# Fitting a nanobody around a glutamate on an SRPBCC domain

A glutamate projects from a helix of the target, an SRPBCC domain-containing protein from Bacteroidota, and in the starting design it lay against hydrophobic side chains from a nanobody. The rest of the site ran along that helix and onto a neighboring strand. Each complex described here was modeled, so every binding outcome is a prediction and not a measurement.

Target sequence: MKKRPAKERVMMEFYLNSSPNALYDLLSTPSGFSEWYCQDVDVRGDQYTFIWDGEREATTMIGRKLGEVIRFRRNDDDDPEAFFEFRVRIDAMTNEVCLVVTDHAWPDEVEETRNLWTSQIETLSRVLGA

Starting nanobody: QVQLVESGGGLVQPGGSLRLSCAASGSISGLTMMGWYRQAPGKQRELVAHIIGGNLRIYADSVKGRFTISRDNAKNTVYLQMNSLKPEDTAVYYCNEQPFVTNPRGRLYLSKYQSWGQGTQVTVSS

Computed backbone of the complex, before any changes:
């Protein structure tokens, strides 16, 4: 029997005023991430280390499709199915640019995870709309 | 302390439109999430739409393509444009505000404290 339930997938849809290309660039480049997500990014191959004052988040970029999606796995995550992902799409009904953020969180951390991404994506939205 | 006042509700025929307004009184100097919830008789209150800061928007699936949330920062007012209204949209619509706060590590998160308006009735019926 499993001793701990698996992480839950957390999926959030955000509508923004942006071109798809401008949005994807901020979601996929070291200089882009430094505008909204972190203070600095150290990139070596597929290893992305996001840096804040006194903190580091080591990740592996495990997949991407240029202009559309980029996916990361946190290196110290003990759930082998866990990742976080940014996907850019055009909403078919509204013709607006939509950012889909997918993450994984323990059940008791889902609300906190949604709140943290909401604040981060609001920062991204400011960078895009300034 | 933020006070929220909704207006613009009323009776409308199916297929019609209404525009709700939510005026916030007091100083909103920080980042906040504002939006609309609705509650029909005998049902739980459900999210309709959020706007965060000036332009980041989130919609419930049931209203996508029909409703548009927007904000006039100069007036501290949030709007909900409701088009193609259906009888199922009949509810009391509540404005909501939930500020962001900084945790000790300098990151923003949503406060557990939030403010609610008194609600405005929207009735979609022939």
């Amino acid at each position: 029997m499993k001793k701990r339930p698996a992480k839950e997938r957390v999926m959030m849809e955000f509508y923004l005023n942006s071109s798809p290309n401008a949005l994807y660039d901020l979601l996929s480049t070291p200089s882009g991430f430094s505008e909204w997500y972190c203070q600095d990014v150290d990139v070596r191959g597929d290893q992305y280390t996001f840096i804040w004052d006194g903190e580091r988040e080591a990740t592996t970029m495990i997949g991407r499709k240029l202009g559309e999606v980029i996916r990361f796995r946190r290196n110290d995550d003990d759930d082998p199915e866990a990742f976080f992902e940014f996907r850019v799409r055009i909403d078919a009904m509204t013709n607006e640019v939509c950012l889909v953020v997918t993450d994984h969180a323990w059940p008791d951390e889902v609300e906190e995870t949604r709140n943290l991404w909401t604040s981060q994506i609001e920062t991204l939205s400011r960078v895009l709309g300034a | 302390q933020v006070q929220l006042v909704e207006s613009g509700g009323g009776l409308v025929q199916p297929g019609g439109s209404l525009r709700l307004s939510c005026a916030a009184s007091g100083s909103i100097s920080g980042l906040t999430m504002m939006g609309w919830y609705r509650q029909a008789p005998g049902k739980q209150r459900e999210l309709v739409a959020h706007i965060i800061g000036g332009n980041l928007r989130i919609y419930a699936d049931s209203v996508k393509g029909r409703f548009t949330i927007s904000r006039d920062n100069a007036k501290n007012t949030v709007y909900l444009q409701m088009n193609s209204l259906k009888p199922e949209d009949t509810a009391v619509y509540y404005c909501n505000e939930q500020p962001f706060v900084t945790n000790p590590r300098g990151r923003l998160y949503l406060s557990k404290y939030q403010s609610w308006g008194q609600g405005t009735q929207v009735t979609v019926s022939s």

Residues are numbered sequentially along each chain, without an antibody numbering scheme. The glutamate was the target's Glu122. The nanobody's CDR2 loop bridged helix and strand, while CDR3 lay mainly along the helix. Each mutant was made from, and compared with, the best design so far, called the template. All replacements were in the nanobody.

## 1. L56F and R105S

Leu56 in CDR2 nestled among the target's Phe14, Leu16, Ile121 and Glu122, and Arg105 in CDR3 formed a salt bridge with its Glu55. With both replaced, predicted binding was much weaker, and no reliable pose emerged. Phenylalanine may have crowded the hydrophobic patch, and serine cannot form a salt bridge, but the effects could not be separated.

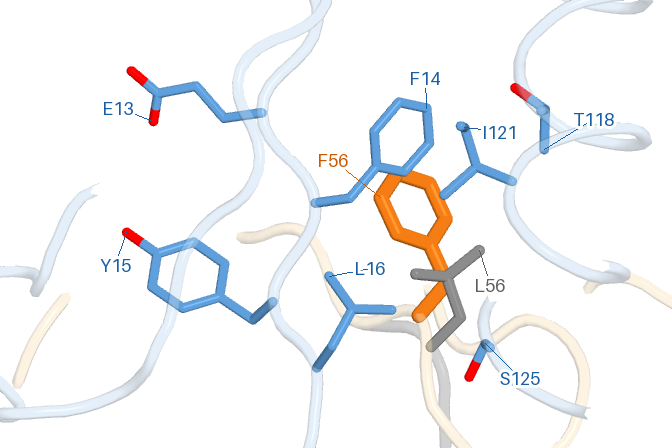
L56F laid onto the template's pose near Phe14, Leu16 and Ile121, with the old side chain gray, the new one orange and target residues blue. Each close-up shows one of several predicted models, with close polar atoms joined by dashes; the discussion ignores those that don't recur across predictions.

## 2. I52L

Ile52 in CDR2 rested against the target's Glu122. The leucine mutant was a poorer predicted binder, and its placement was uncertain. Because these side chains are isomers, shape probably mattered here, with isoleucine's branch close to the backbone giving the better fit.

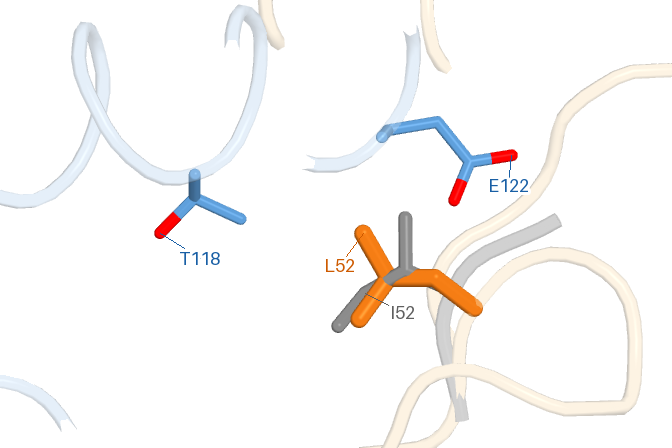
I52L beside the target's Thr118 and Glu122.

## 3. F100T and R107Y

In CDR3, Phe100 leaned on the target's Ser119, while Arg107 only grazed its Trp52 and Gln120. The pair was computed to be strongly unfavorable and gave no dependable complex. Losing either the aromatic surface or the positive charge could have been responsible.

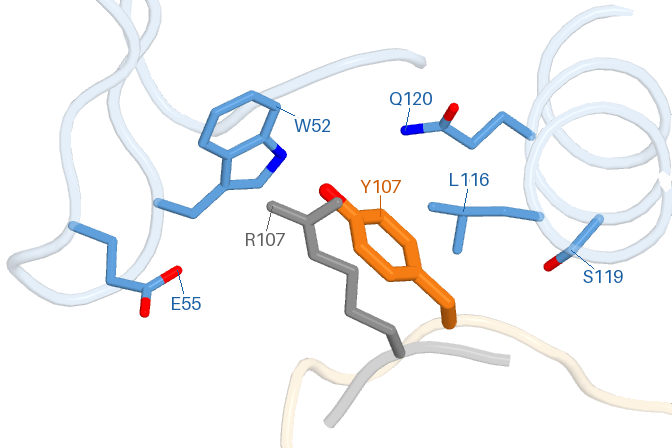
R107Y near the target's Trp52, Glu55, Leu116 and Gln120.

## 4. L31R, N55Q, L56R and R57K

Leu31 in CDR1 touched the target's Glu122. In CDR2, Asn55 brushed its Tyr15 and Asn17, and Leu56 filled the hydrophobic patch. Arg57 lay against the target's Tyr15, hydrogen-bonded to it backbone to backbone, and also made a hydrogen bond to Asn17 and a salt bridge with Glu96.

Predicted affinity was far lower, with no clear pose. A charge in the hydrophobic patch was a plausible cause, though any of the replacements could have contributed.

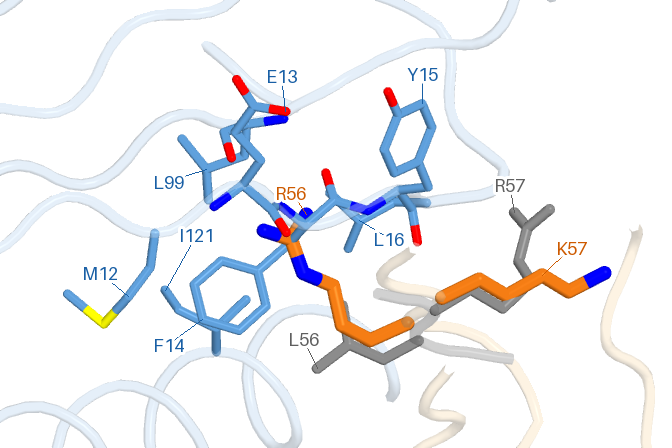
L56R and R57K laid onto the template's pose near the target's Phe14, Tyr15, Leu16 and Ile121.

## 5. L31N and R57K

This mutant changed Leu31, against the target's Glu122, and Arg57, against its Tyr15, Asn17 and Glu96. The combination was expected to hurt, and the nanobody could not be placed reliably. Lysine keeps the charge but lacks arginine's flat, multi-donor tip, while asparagine gives up a nonpolar surface. Either might have mattered.

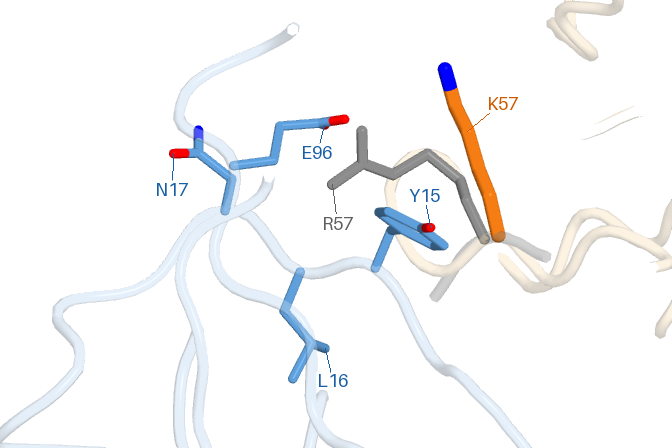
R57K beside the target's Tyr15, Asn17 and Glu96.

## 6. L56R

Here only Leu56 changed, at its seat among the target's Phe14, Leu16, Ile121 and Glu122. The mutant was a far poorer predicted binder, without a trustworthy pose. Despite the nearby glutamate, this spot is mostly nonpolar, and a long, charged side chain probably could not match leucine's fit.

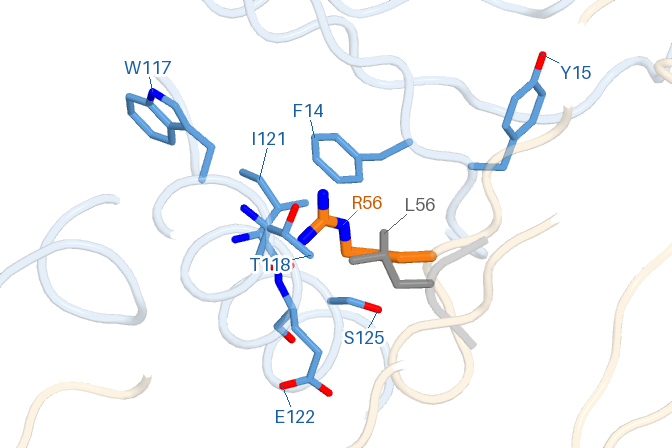
L56R laid onto the template's pose near the target's Phe14, Ile121 and Glu122.

## 7. L31F, L56F, F100Y and L110R

Leu31 contacted the target's Glu122, Leu56 its hydrophobic patch, Phe100 its Ser119, and Leu110 in CDR3 its Asn115. Enlarging them all was computed to be highly unfavorable and left the binding mode unresolved. Crowding was a reasonable suspect, but no single replacement could be blamed.

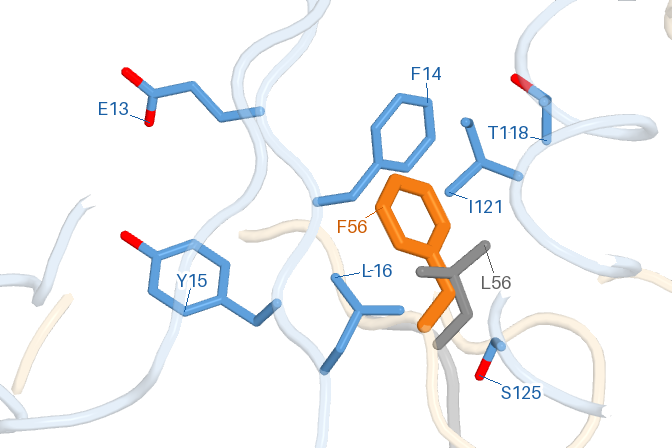
L56F laid onto the template's pose near the target's Phe14, Leu16 and Ile121.

## 8. G54D and L108R

Gly54 in CDR2 had no lasting contact with the target, and Leu108 in CDR3 hydrogen-bonded through its backbone to the target's Ser119. Predicted binding was stronger, and this mutant became the template.

Arg108 kept the backbone bond and added a salt bridge with Glu122, although it also lay against the target's like-charged Arg126. Phe100 gained contact with Glu122, and Arg105 lost its salt bridge. Asp54 made no steady contact, so the new charge pair was the likelier explanation, though the replacements were not tested separately.

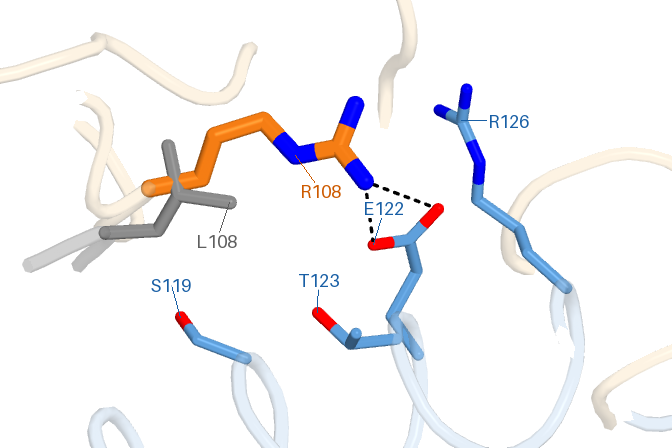
L108R among the target's Ser119, Glu122, Thr123 and Arg126.

## 9. F100Y and R105T

In this template, Phe100 touched the target's Ser119 and Glu122, and Arg105 hydrogen-bonded to the backbone of its Asp53. Predicted affinity was essentially unchanged, and the template stayed.

Tyr100 kept only Ser119, Thr105 had no stable contact, and Leu110 left the target's Thr118. Meanwhile Ile52 reached Thr118, and Asn55 and Arg108 gained hydrogen bonds to the target's Ser125 and Thr123, respectively. Gains and losses may have canceled.

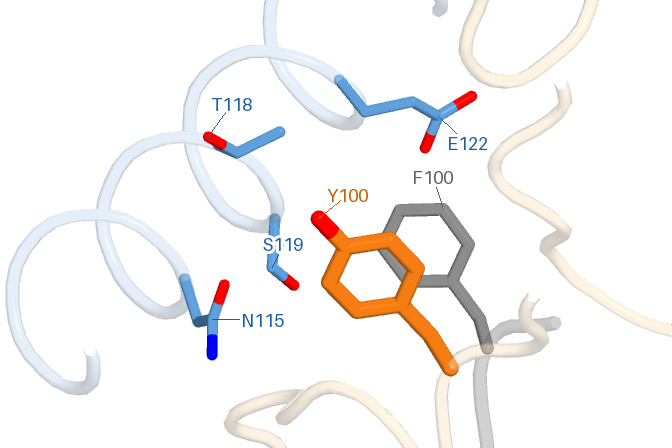
F100Y near the target's Ser119 and Glu122.

## 10. N103D and Y109V

Within CDR3, Asn103 made no steady target contact, while Tyr109 rested on the target's Leu116. The mutant was a better predicted binder, and both replacements were carried forward.

Asp103 stayed off the target and Val109 only skimmed Ser119. Arg108 gained a hydrogen bond to Thr123, while Arg105 lost its bond to Asp53 and Leu110 its contact with Thr118. The loop may have settled differently, but the contacts did not clearly explain the gain.

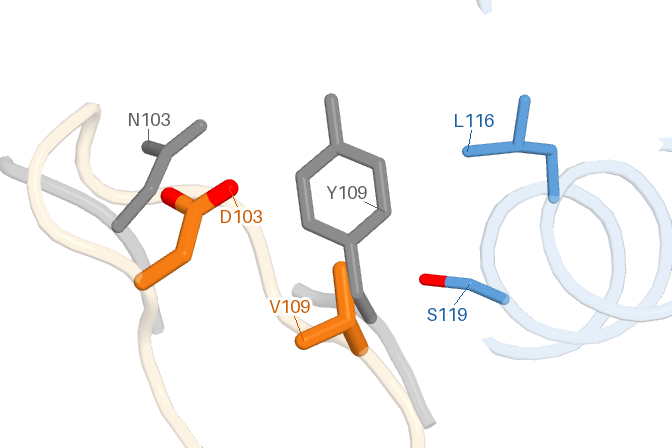
Y109V and N103D, with the target's Leu116 and Ser119.

## 11. S29G, M34R, P99E and Y113E

Ser29 and Met34 in CDR1, and Pro99 and Tyr113 in CDR3, all lacked persistent target contacts. Together the replacements were expected to help, and the mutant became the template.

The new residues did not engage the target either. However, Ile52 met the target's Thr118, Arg57 recovered its hydrogen bond to Asn17, and Arg107 formed a salt bridge with Glu112. This suggested an indirect effect on loop shape.

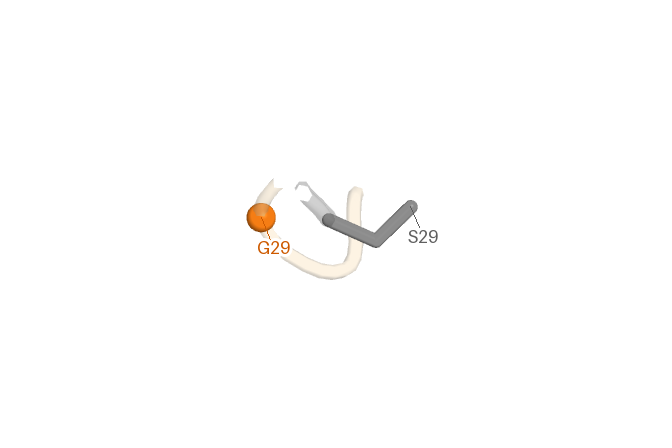
S29G, with no target residue close enough to be drawn.

## 12. L31R, L56I, R57K and F100L

These replacements covered Leu31 on the target's Glu122, Leu56 in the hydrophobic patch, Arg57 along the strand and Phe100 on Ser119. Predicted binding was far weaker, and no convincing pose was found. Most were chemically conservative, hinting that exact shape mattered, although the new charge at position 31 could also have been the cause.

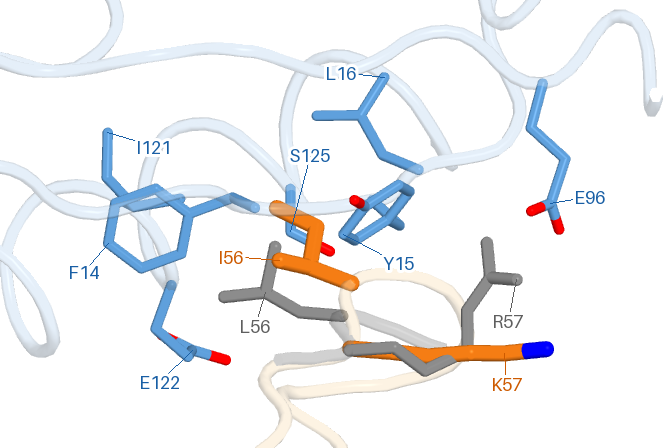
L56I and R57K near the target's Phe14, Tyr15, Glu96 and Ile121.

## 13. I28T

Ile28 in CDR1 had no consistent contact with the target. Threonine was computed to be favorable and was kept in the template. It made no steady contact either, so the interface offered no explanation.

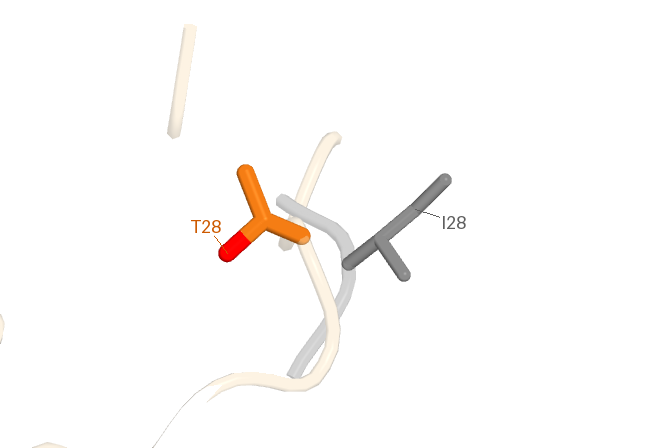
I28T, with no target residue near enough to be drawn.

## 14. R108Y

By now Arg108 hydrogen-bonded to the target's Ser119 and Thr123 and paired with Glu122, close to Arg126. With tyrosine there, predicted affinity was lower.

Only the backbone bond to Ser119 survived, and Arg107 lost a contact with the target's Leu116. Since leucine had also made only that backbone bond, arginine's polar network was probably worth the nearby like charge.

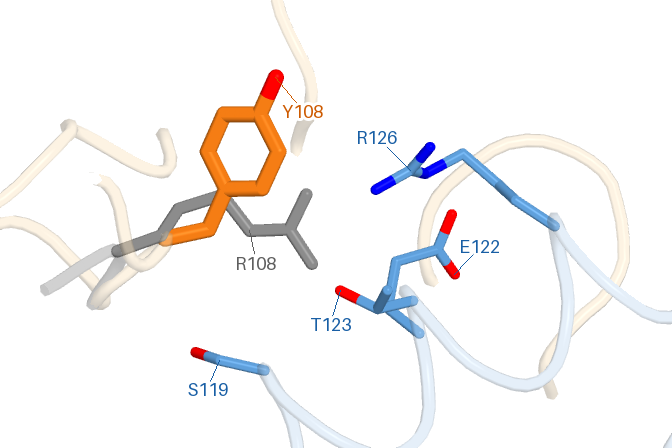
R108Y beside the target's Ser119, Glu122, Thr123 and Arg126.

## 15. G29S and M33E

Neither Gly29 nor Met33 in CDR1 held a steady target contact. Restoring serine and introducing glutamate was expected to hurt. The new residues also stayed off the target, while Leu56 lost a contact with its Ser125. The cause was unclear and possibly indirect.

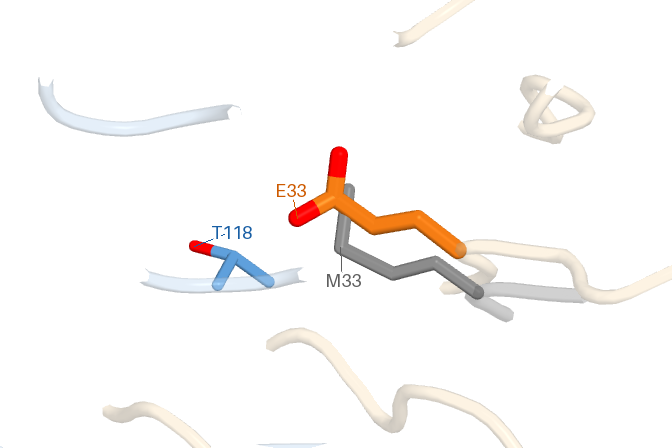
M33E near the target's Thr118.

## 16. R105M and V109Y

In the template, Arg105 was again paired with the target's Glu55, and Val109 had settled on its Leu116. This mutant was a poorer predicted binder.

Neither new residue kept a stable contact. Leu56 lost Ser125 and Arg107 lost Leu116, though Asn55 reached the target's Ala130. Arg105 had been replaced without net cost in mutant 9, so the returning tyrosine may have contributed by unsettling CDR3.

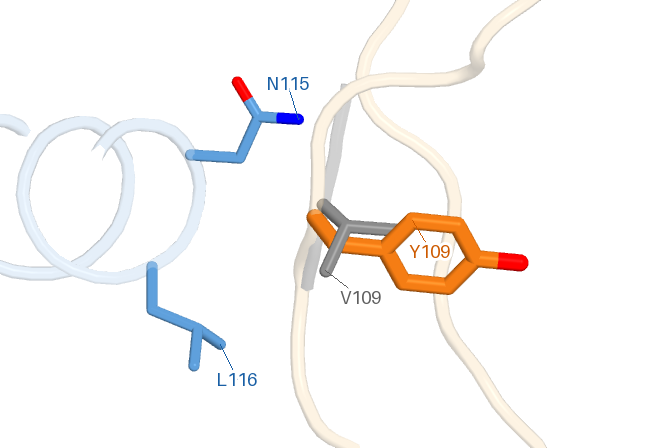
V109Y near the target's Asn115 and Leu116.

## 17. L56Q and V109P

Leu56 touched the target's Phe14, Leu16, Ile121, Glu122 and Ser125, while Val109 lay on its Leu116. Predicted binding was much weaker, and the pose was uncertain. Glutamine brought a polar amide to a nonpolar patch and proline restricts the backbone, so either could have disrupted the fit.

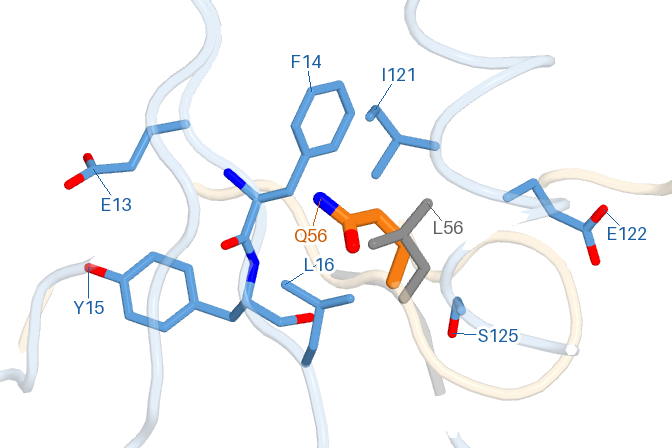
L56Q laid onto the template's pose near the target's Phe14, Leu16, Ile121 and Ser125.

## 18. N55L and I58V

In CDR2, Asn55 lay against the target's Asn17 and hydrogen-bonded to its Ser125, and Ile58 touched its Phe14. The pair was computed to be unfavorable.

Leu55 merely brushed the target's Tyr15, Asn17 and Gly129, whereas Val58 still reached Phe14. The lost hydrogen bond was the likelier cause, though valine's smaller surface may have added to it.

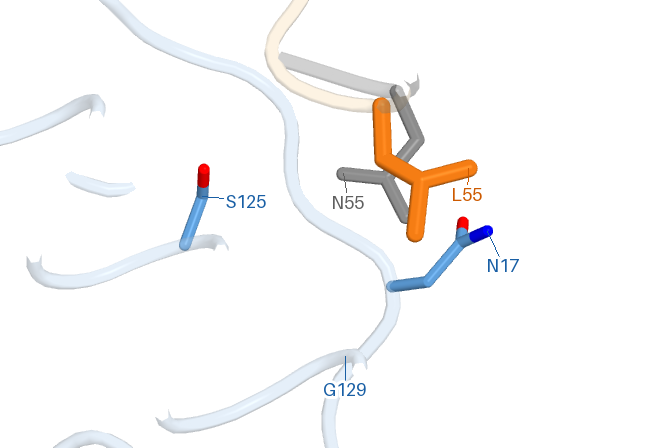
N55L near the target's Asn17, Ser125 and Gly129.

## What this target wants

The best design was mutant 13, a far better predicted binder than the start, with a confidently modeled interface. It carried I28T, S29G, M34R, G54D, P99E, N103D, L108R, Y109V and Y113E.

Final nanobody: QVQLVESGGGLVQPGGSLRLSCAASGSTGGLTMRGWYRQAPGKQRELVAHIIGDNLRIYADSVKGRFTISRDNAKNTVYLQMNSLKPEDTAVYYCNEQEFVTDPRGRRVLSKEQSWGQGTQVTVSS

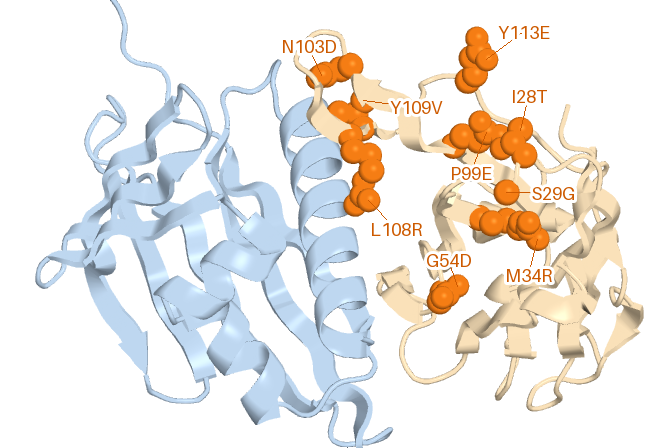
The final complex, with the target pale blue, the nanobody pale orange and side chains that differ from the start as orange spheres.

In CDR2, the predictions favored a close fit: Leu56 against the target's Phe14, Leu16 and Ile121, and Ile52 against its Thr118 and Glu122. Every mutant that altered Leu56 was a much poorer predicted binder, though only arginine was tested alone. On less direct evidence, they favored keeping Arg57 along the target's Tyr15 and Glu96, and a polar Asn55 to bond with its Ser125.

Along the helix, they favored Arg108 to engage the target's Glu122, Ser119 and Thr123. From combined replacements, they also leaned toward nonpolar Leu31 beside Glu122, an aromatic ring at position 100 over Ser119, and a compact Val109 on Leu116. Arg107 paired with the target's Glu112 in the final model, while Arg105 appeared more negotiable.

The predictions argued against putting charge into the hydrophobic patch, removing Arg108's polar contacts, or assuming that a similar side chain would fit in CDR2. They favored leaving that core intact and varying the loop positions around it.